The target was the nucleoid-associated protein DK880_00554 from Cardinium: MDITKLFGQMDQFRKKMETLQQQMGQLVLTKEAGAGLVKVTVNGNKQLTAVTIDESLFQTKDKKIIEELIIGATNLALTEIEEKIQTAIQNSTMEA

The starting binder was a nanobody, numbered here sequentially along its chain: QVQLVESGGGLVQPGGSLRLSCVDSRSIADVRLMNWYRQAPGKERELVAALFADGSTIYADSVKGRFTISRDNAKNTVYLQMRDLKPEDTAVYYCNLWRPSDLGSEPWGQGTQVTVSS

The two are predicted to dock like this:
């Protein structure tokens, strides 16, 4: 077995994975909690890119509800972006 | 399945009163945020009132002093008491209940029509 050829194949795989990761960064969705009082945006690399908090939420001194809404919107966004990633992968493997 | 049912709408003259109800099939004791929204034809849905678990409330400027949101945990019901109704209050009214444990879709009901007409 040619060890140099094996390392070359691993390097090509790494570069393809980096390209795929950049393309997944273009997948985007926004989810809400509290009927839109908090919105969270994630990309296909499961990175949060925006959190929007409605100013009306600052009328209460209990910051816990704001934290809970952020957690809820974030978890929903992460669940749904995973589904979007899987669909995008499945569609590109099923194209013929 | 989990469903919200809004009721209490109807036709009322300007200056009249209505009390809307929102009933949940599950206990509302763990709900952290209770909302009433309304949507008039051709307009976006707007927040009317919110009740937080700590008892604090917010109201849209257009309804302050006229509308009151409240809850009755024993009846699994959230209320919107509307007084001094005006034609611009005409809309379909929806409630929304938010729990930290609800991952996925937040439930919406069918809404209840309120029509204020002389």
């Amino acid at each position: 077995m040619d060890i140099t050829k094996l390392f070359g194949q691993m390097d090509q795989f790494r570069k393809k994975m980096e390209t795929l990761q950049q393309q997944m960064g273009q997948l985007v969705l926004t989810k809400e909690a509290g009927a839109g009082l908090v919105k969270v945006t994630v990309n296909g690399n499961k990175q949060l890119t925006a959190v929007t908090i409605d100013e009306s939420l600052f009328q209460t001194k209990d910051k816990k509800i704001i934290e809970e809404l952020i957690i809820g919107a974030t978890n929903l966004a992460l669940t749904e972006i995973e589904e979007k990633i899987q669909t995008a992968i499945q569609n590109s493997t099923m194209e013929a | 399945q989990v469903q919200l049912v809004e009721s209490g709408g109807g036709l009322v003259q300007p200056g009249g009163s209505l009390r809307l109800s929102c009933v949940d099939s599950r206990s509302i004791a763990d709900v952290r945020l209770m909302n009433w929204y309304r949507q008039a034809p051709g307009k976006e849905r707007e927040l009317v009132a919110a009740l937080f678990a700590d008892g604090s409330t917010i109201y849209a400027d257009s309804v302050k002093g006229r509308f009151t949101i409240s809850r009755d945990n024993a009846k699994n019901t959230v209320y919107l008491q509307m007084r001094d109704l005006k034609p611009e209050d005409t809309a379909v009214y929806y409630c929304n209940l938010w729990r930290p444990s609800d991952l996925g879709s937040e439930p919406w009901g069918q809404g209840t029509q309120v029509t204020v007409s002389s």

All structures and binding effects described here were predicted by computation, not measured.

The first variant was R32Y+P100E. The binder's R32, in CDR1, formed salt bridges with target D62 and E68 and lay against I65, while P100 in CDR3 rested on target E68. The predicted call was far worse than the starting design, the initial incumbent. No reliable pose emerged. Removing a positive charge and adding a negative one beside E68 could both have hurt.

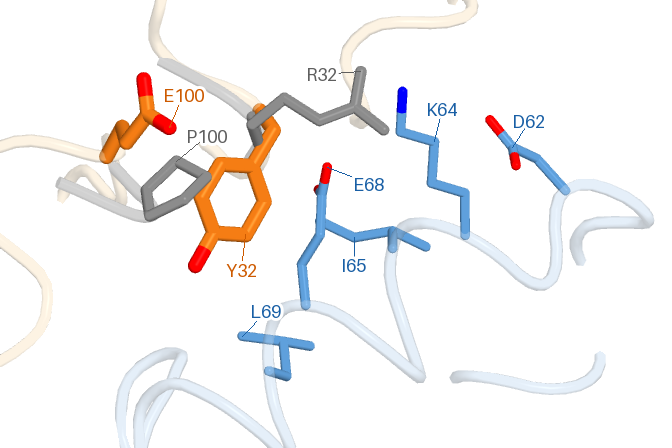
R32Y+P100E laid onto the earlier pose near target D62, I65 and E68, with old side chains gray, new ones orange and target residues blue. The close-ups each come from a single predicted structure, whose polar contacts are dashed; the text follows the consensus of the predictions, so the two can differ.

R32Y alone gave up the same salt bridges but kept the proline. It was expected to weaken binding. The model again could not place the binder convincingly, perhaps because a bulky, neutral tyrosine suited this charged patch poorly.

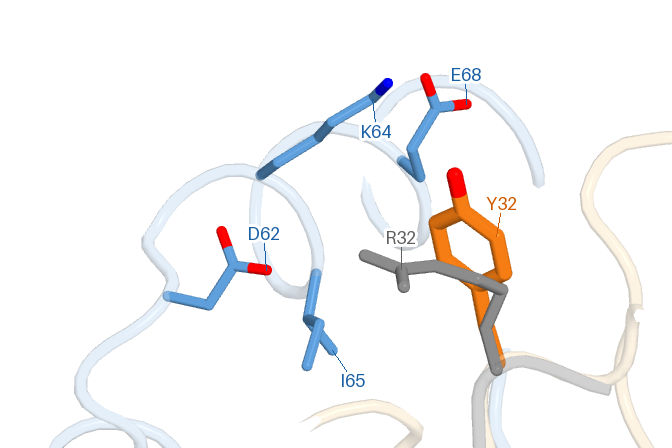
R32Y beside target D62, K64, I65 and E68.

E106D shortened a CDR3 glutamate that lay against target A33 and hydrogen-bonded to the backbone of G34 and A35. We expected binding on par with the incumbent's, which stayed. The aspartate only grazed A35, so the lost bonds may have been worth little.

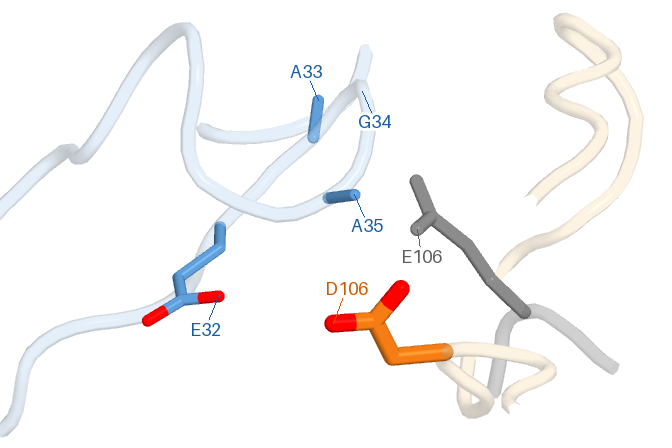
E106D beside target A33, G34 and A35.

F52I+S105P changed a CDR2 phenylalanine that sat against target L57, T60 and I65, and a CDR3 serine with no lasting target contact. Predicted binding went up, and this became the incumbent. I52 met target T60, D62 and I65, and the binder's I58 picked up L57, while P105 had no lasting contact either. A smaller side chain may have let CDR2 settle better, or proline may have stiffened CDR3; the effects could not be separated.

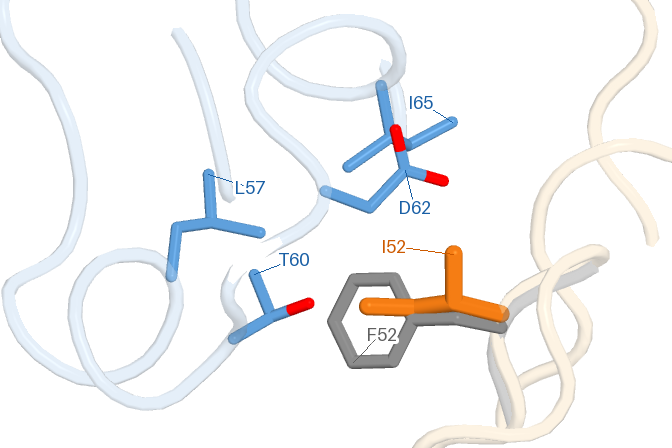
F52I beside target L57, T60, D62 and I65.

E106D came next on this background, where the glutamate still bonded to the backbone of target G34 and A35. The result was modelled as binding about as tightly as the incumbent and was not kept. Aspartate retained the bond to A35, which may have sufficed.

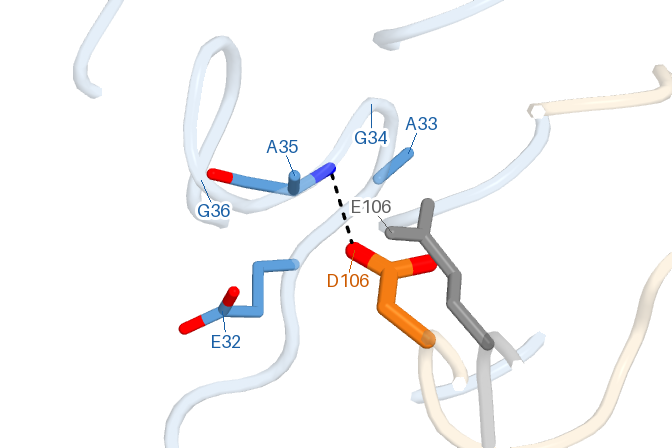
E106D beside target A33, G34, A35 and G36.

R32H replaced an arginine that now paired with target E68 but also sat near the positive K64. It made a better predicted binder and took over as incumbent. H32 hydrogen-bonded to E68; elsewhere, the binder's I58 gained contact with target T60 and its S56 lost a hydrogen bond there. Histidine, mostly neutral and shorter than tyrosine, plausibly satisfied E68 while avoiding repulsion from K64.

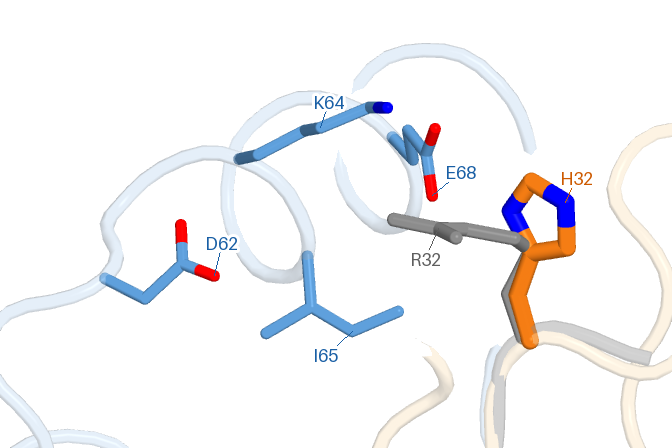
R32H beside target D62, K64, I65 and E68.

L33F+S56T altered the binder's L33 in CDR1, which touched target L69, and its S56 in CDR2, which touched T60. The computed call was far worse. There was no trustworthy pose to inspect. Both mutations added bulk, so either could have crowded the interface.

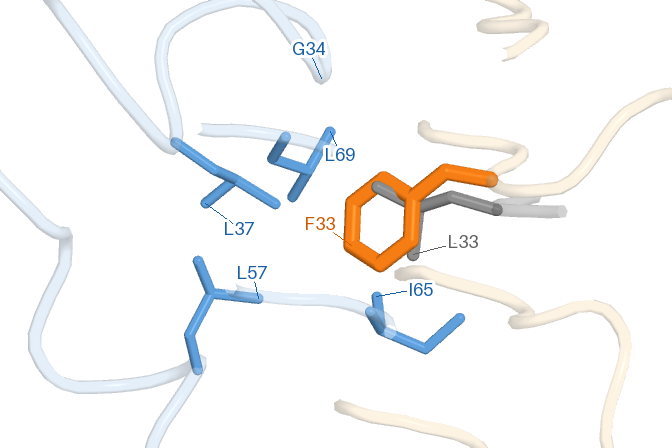
L33F beside target L37, L57, I65 and L69.

I52L+I58G changed both CDR2 isoleucines: I52 leaned on target I65, and I58 covered the target stretch from S56 to T60. The pair was expected to weaken binding greatly, and it left the pose uncertain. Glycine removed a whole hydrophobic side chain, a likely cost, although leucine's different branching could also have mattered.

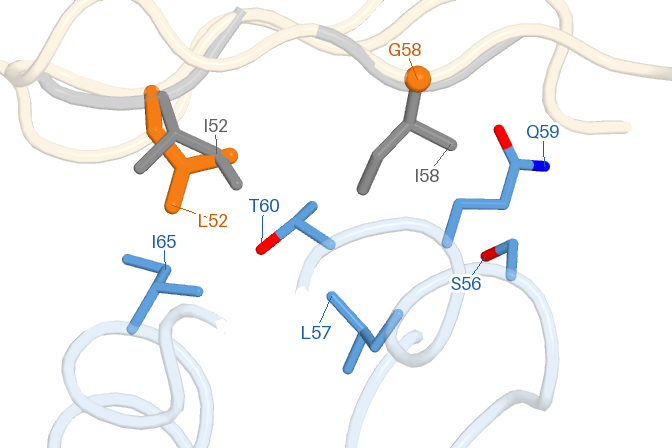
I52L+I58G laid onto the earlier pose near target S56, L57, Q59, T60 and I65.

E106D was then applied to the H32 incumbent, whose glutamate bonded to the backbone of target G34 and A35. We expected about the same binding, and the incumbent stood. D106 held only A35, and the binder's S56 regained its bond to target T60 as I58 drew away from it. Either acid seemed adequate beside this loop.

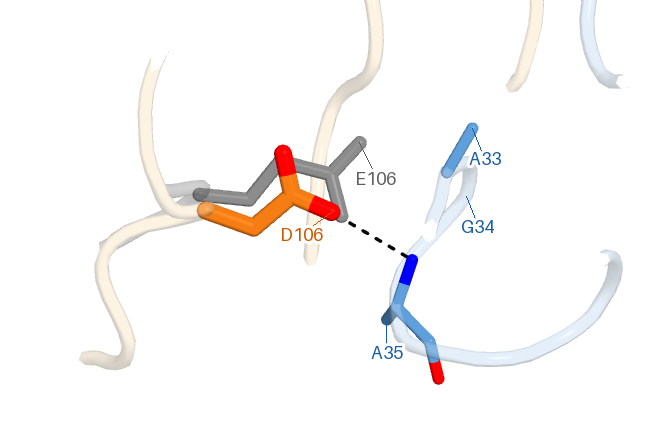
E106D beside target A33, G34 and A35.

W98F trimmed a CDR3 tryptophan that lay across target A33, G34, I65, E68 and L69. Predicted binding rose, making this the incumbent. F98 kept those contacts except G34. Nearby, the binder's L33 moved from target L69 to L37, and its framework Y37 lost hydrogen bonds to the backbone of G34 and A35. Framework R45 gained a salt bridge with target E32, though it also approached the like-charged K39. The smaller ring probably filled the largely nonpolar site while letting the binder seat differently.

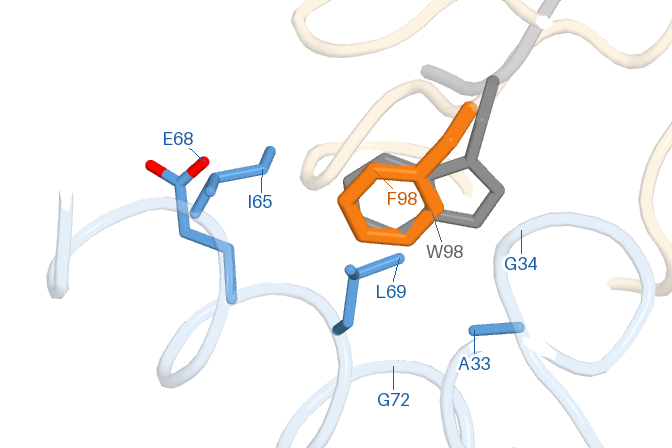
W98F among target A33, G34, I65, E68 and L69.

I58H swapped the CDR2 isoleucine resting on target S56 and L57. The variant was modelled as a far looser binder than the incumbent. It found no dependable pose, and a flat, polar ring was presumably a poor partner for the target leucine.

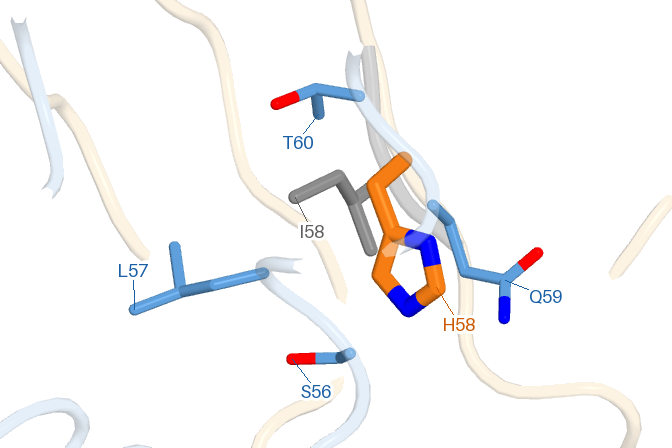
I58H laid onto the earlier pose near target S56, L57, Q59 and T60.

P100K replaced the CDR3 proline against target E68. It made a much poorer predicted binder, with no well-defined pose. Lysine might have paired with E68, but target K64 was also nearby. Since the variant carrying glutamate here had also fared badly, proline's shape and its hold on the loop may have mattered more than charge.

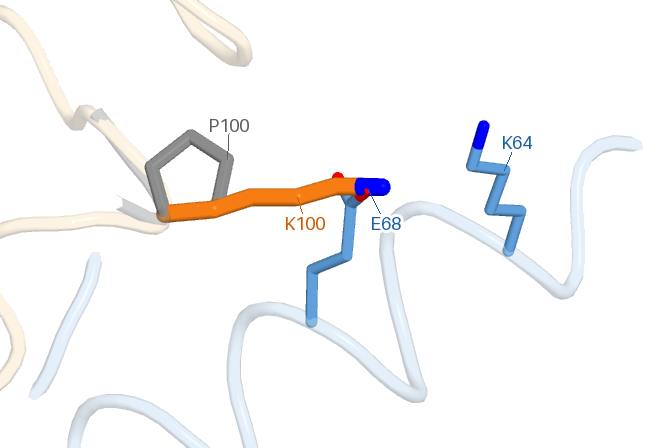
P100K laid onto the earlier pose near target K64 and E68.

F98W+L103I changed the CDR3 ring on target A33, I65, E68 and L69, along with a CDR3 leucine that only brushed target L76. The prediction came out worse than the incumbent. I103 made no steady contact. W98 reached target G34 again, the binder's L33 and Y37 regained contacts with target L69 and A35, and its R45 lost the salt bridge to E32. This largely reversed the W98F changes, making tryptophan the likelier cause.

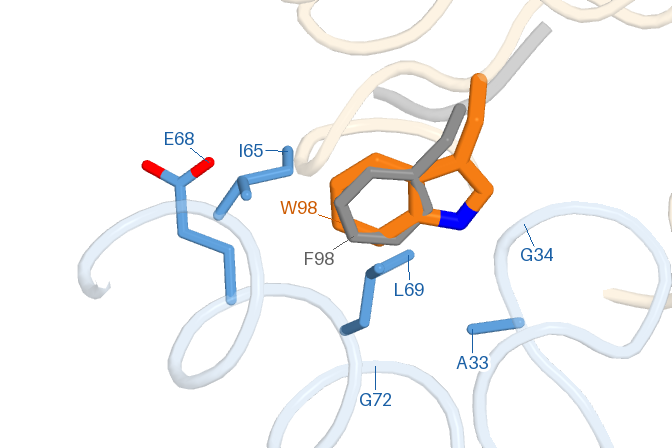
F98W among target A33, G34, I65, E68 and L69.

L103S made that same leucine, at the fringe of target L76, small and polar. It was expected to leave binding much as it was and was not adopted. Serine also just skimmed L76, suggesting that this position contributed little.

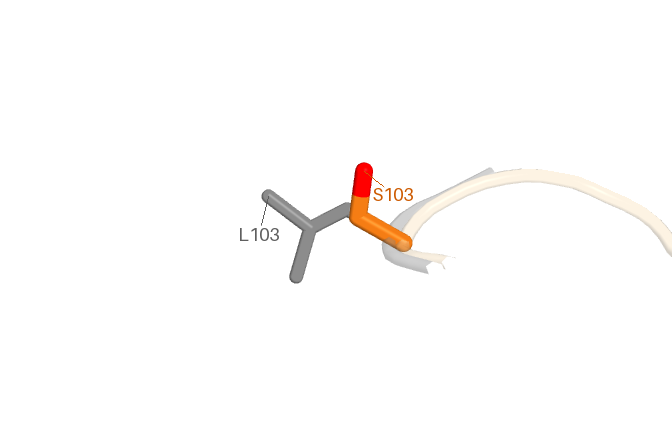
L103S, with no target residue close enough to be drawn.

I52H+P105D replaced the CDR2 isoleucine on target T60 and I65 and the CDR3 proline, which by now rested on L76. We expected binding far weaker than the incumbent's. H52 met target D62 and I65, and D105 hardly reached L76. The binder's I58 also lost target L57, and its E106 lost the bond to A35. Both mutations put polar groups by hydrophobic surfaces, and either could have been responsible.

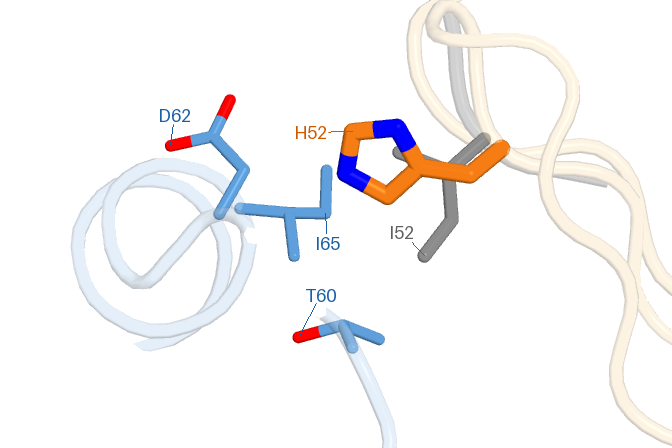
I52H beside target T60, D62 and I65.

I58N+P105N put amides where the binder's isoleucine met target S56 and L57 and its proline met L76. Predicted binding fell sharply, and the pose could not be trusted. This fitted the other replacements of I58, all of which gave up aliphatic surface, though losing the proline may have contributed.

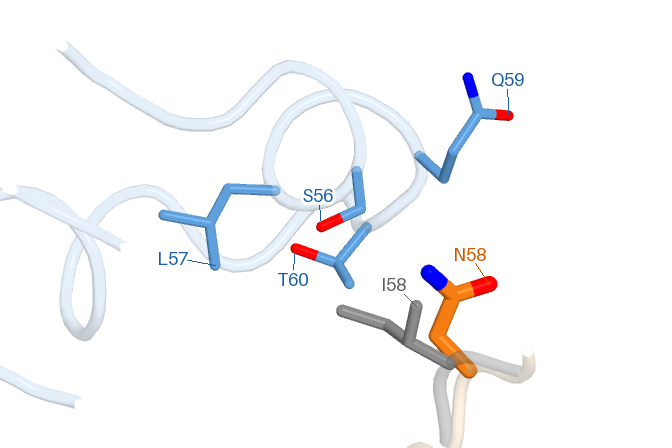
I58N laid onto the earlier pose near target S56, L57, Q59 and T60.

F98Y+L103I added a hydroxyl to the ring on target A33, I65, E68 and L69 and changed the leucine skirting L76. The result was modelled as a far looser binder than the incumbent. Y98 hydrogen-bonded to the backbone of target E68 but left A33, and I103 had no steady contact. As with tryptophan, the binder's L33 returned to target L69 and its R45 lost E32. The larger ring probably disturbed the seating, although L103I was never tested alone.

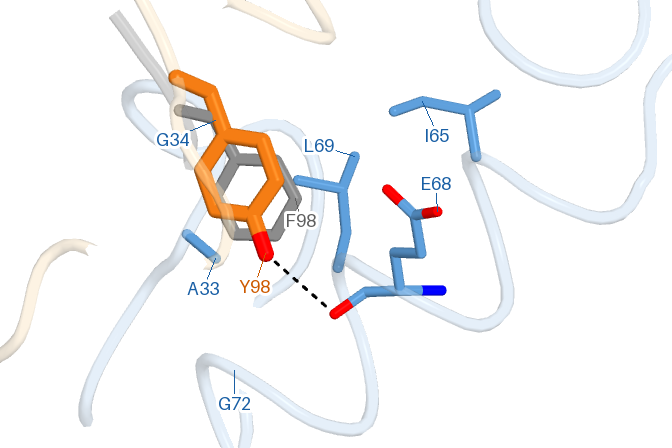
F98Y among target A33, G34, I65, E68 and L69.

The best design overall carried R32H+F52I+W98F+S105P. It was predicted to bind far better than the start, with moderate confidence in the modelled interface: QVQLVESGGGLVQPGGSLRLSCVDSRSIADVHLMNWYRQAPGKERELVAALIADGSTIYADSVKGRFTISRDNAKNTVYLQMRDLKPEDTAVYYCNLFRPSDLGPEPWGQGTQVTVSS

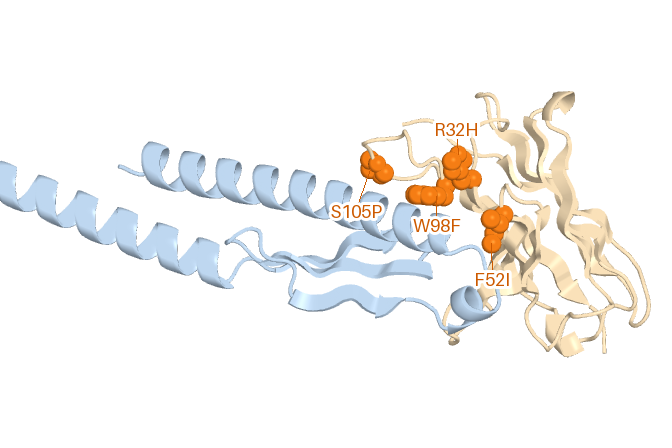
The final complex, with the target pale blue, the binder pale orange and the side chains that differ from the start as orange spheres.

For this target, the predictions favored compact hydrophobic side chains at the heart of the interface. Binder position 98 did best with phenylalanine against target A33, I65, E68 and L69, and position 58 with isoleucine against L57. Isoleucine at 52, leucine at 33 and proline at 105 also belonged to the best design, though changes there were only tested in pairs. Beside target E68, the predictions preferred histidine at binder position 32 and proline at 100. The backbone of the target's G34–A35 loop took hydrogen bonds from the binder's N35, R45, N96 and E106, with aspartate about as good at 106, while position 103 tolerated serine. The predictions argued against larger rings at 98, tyrosine at 32, charge at 100, and polar or missing side chains at 58.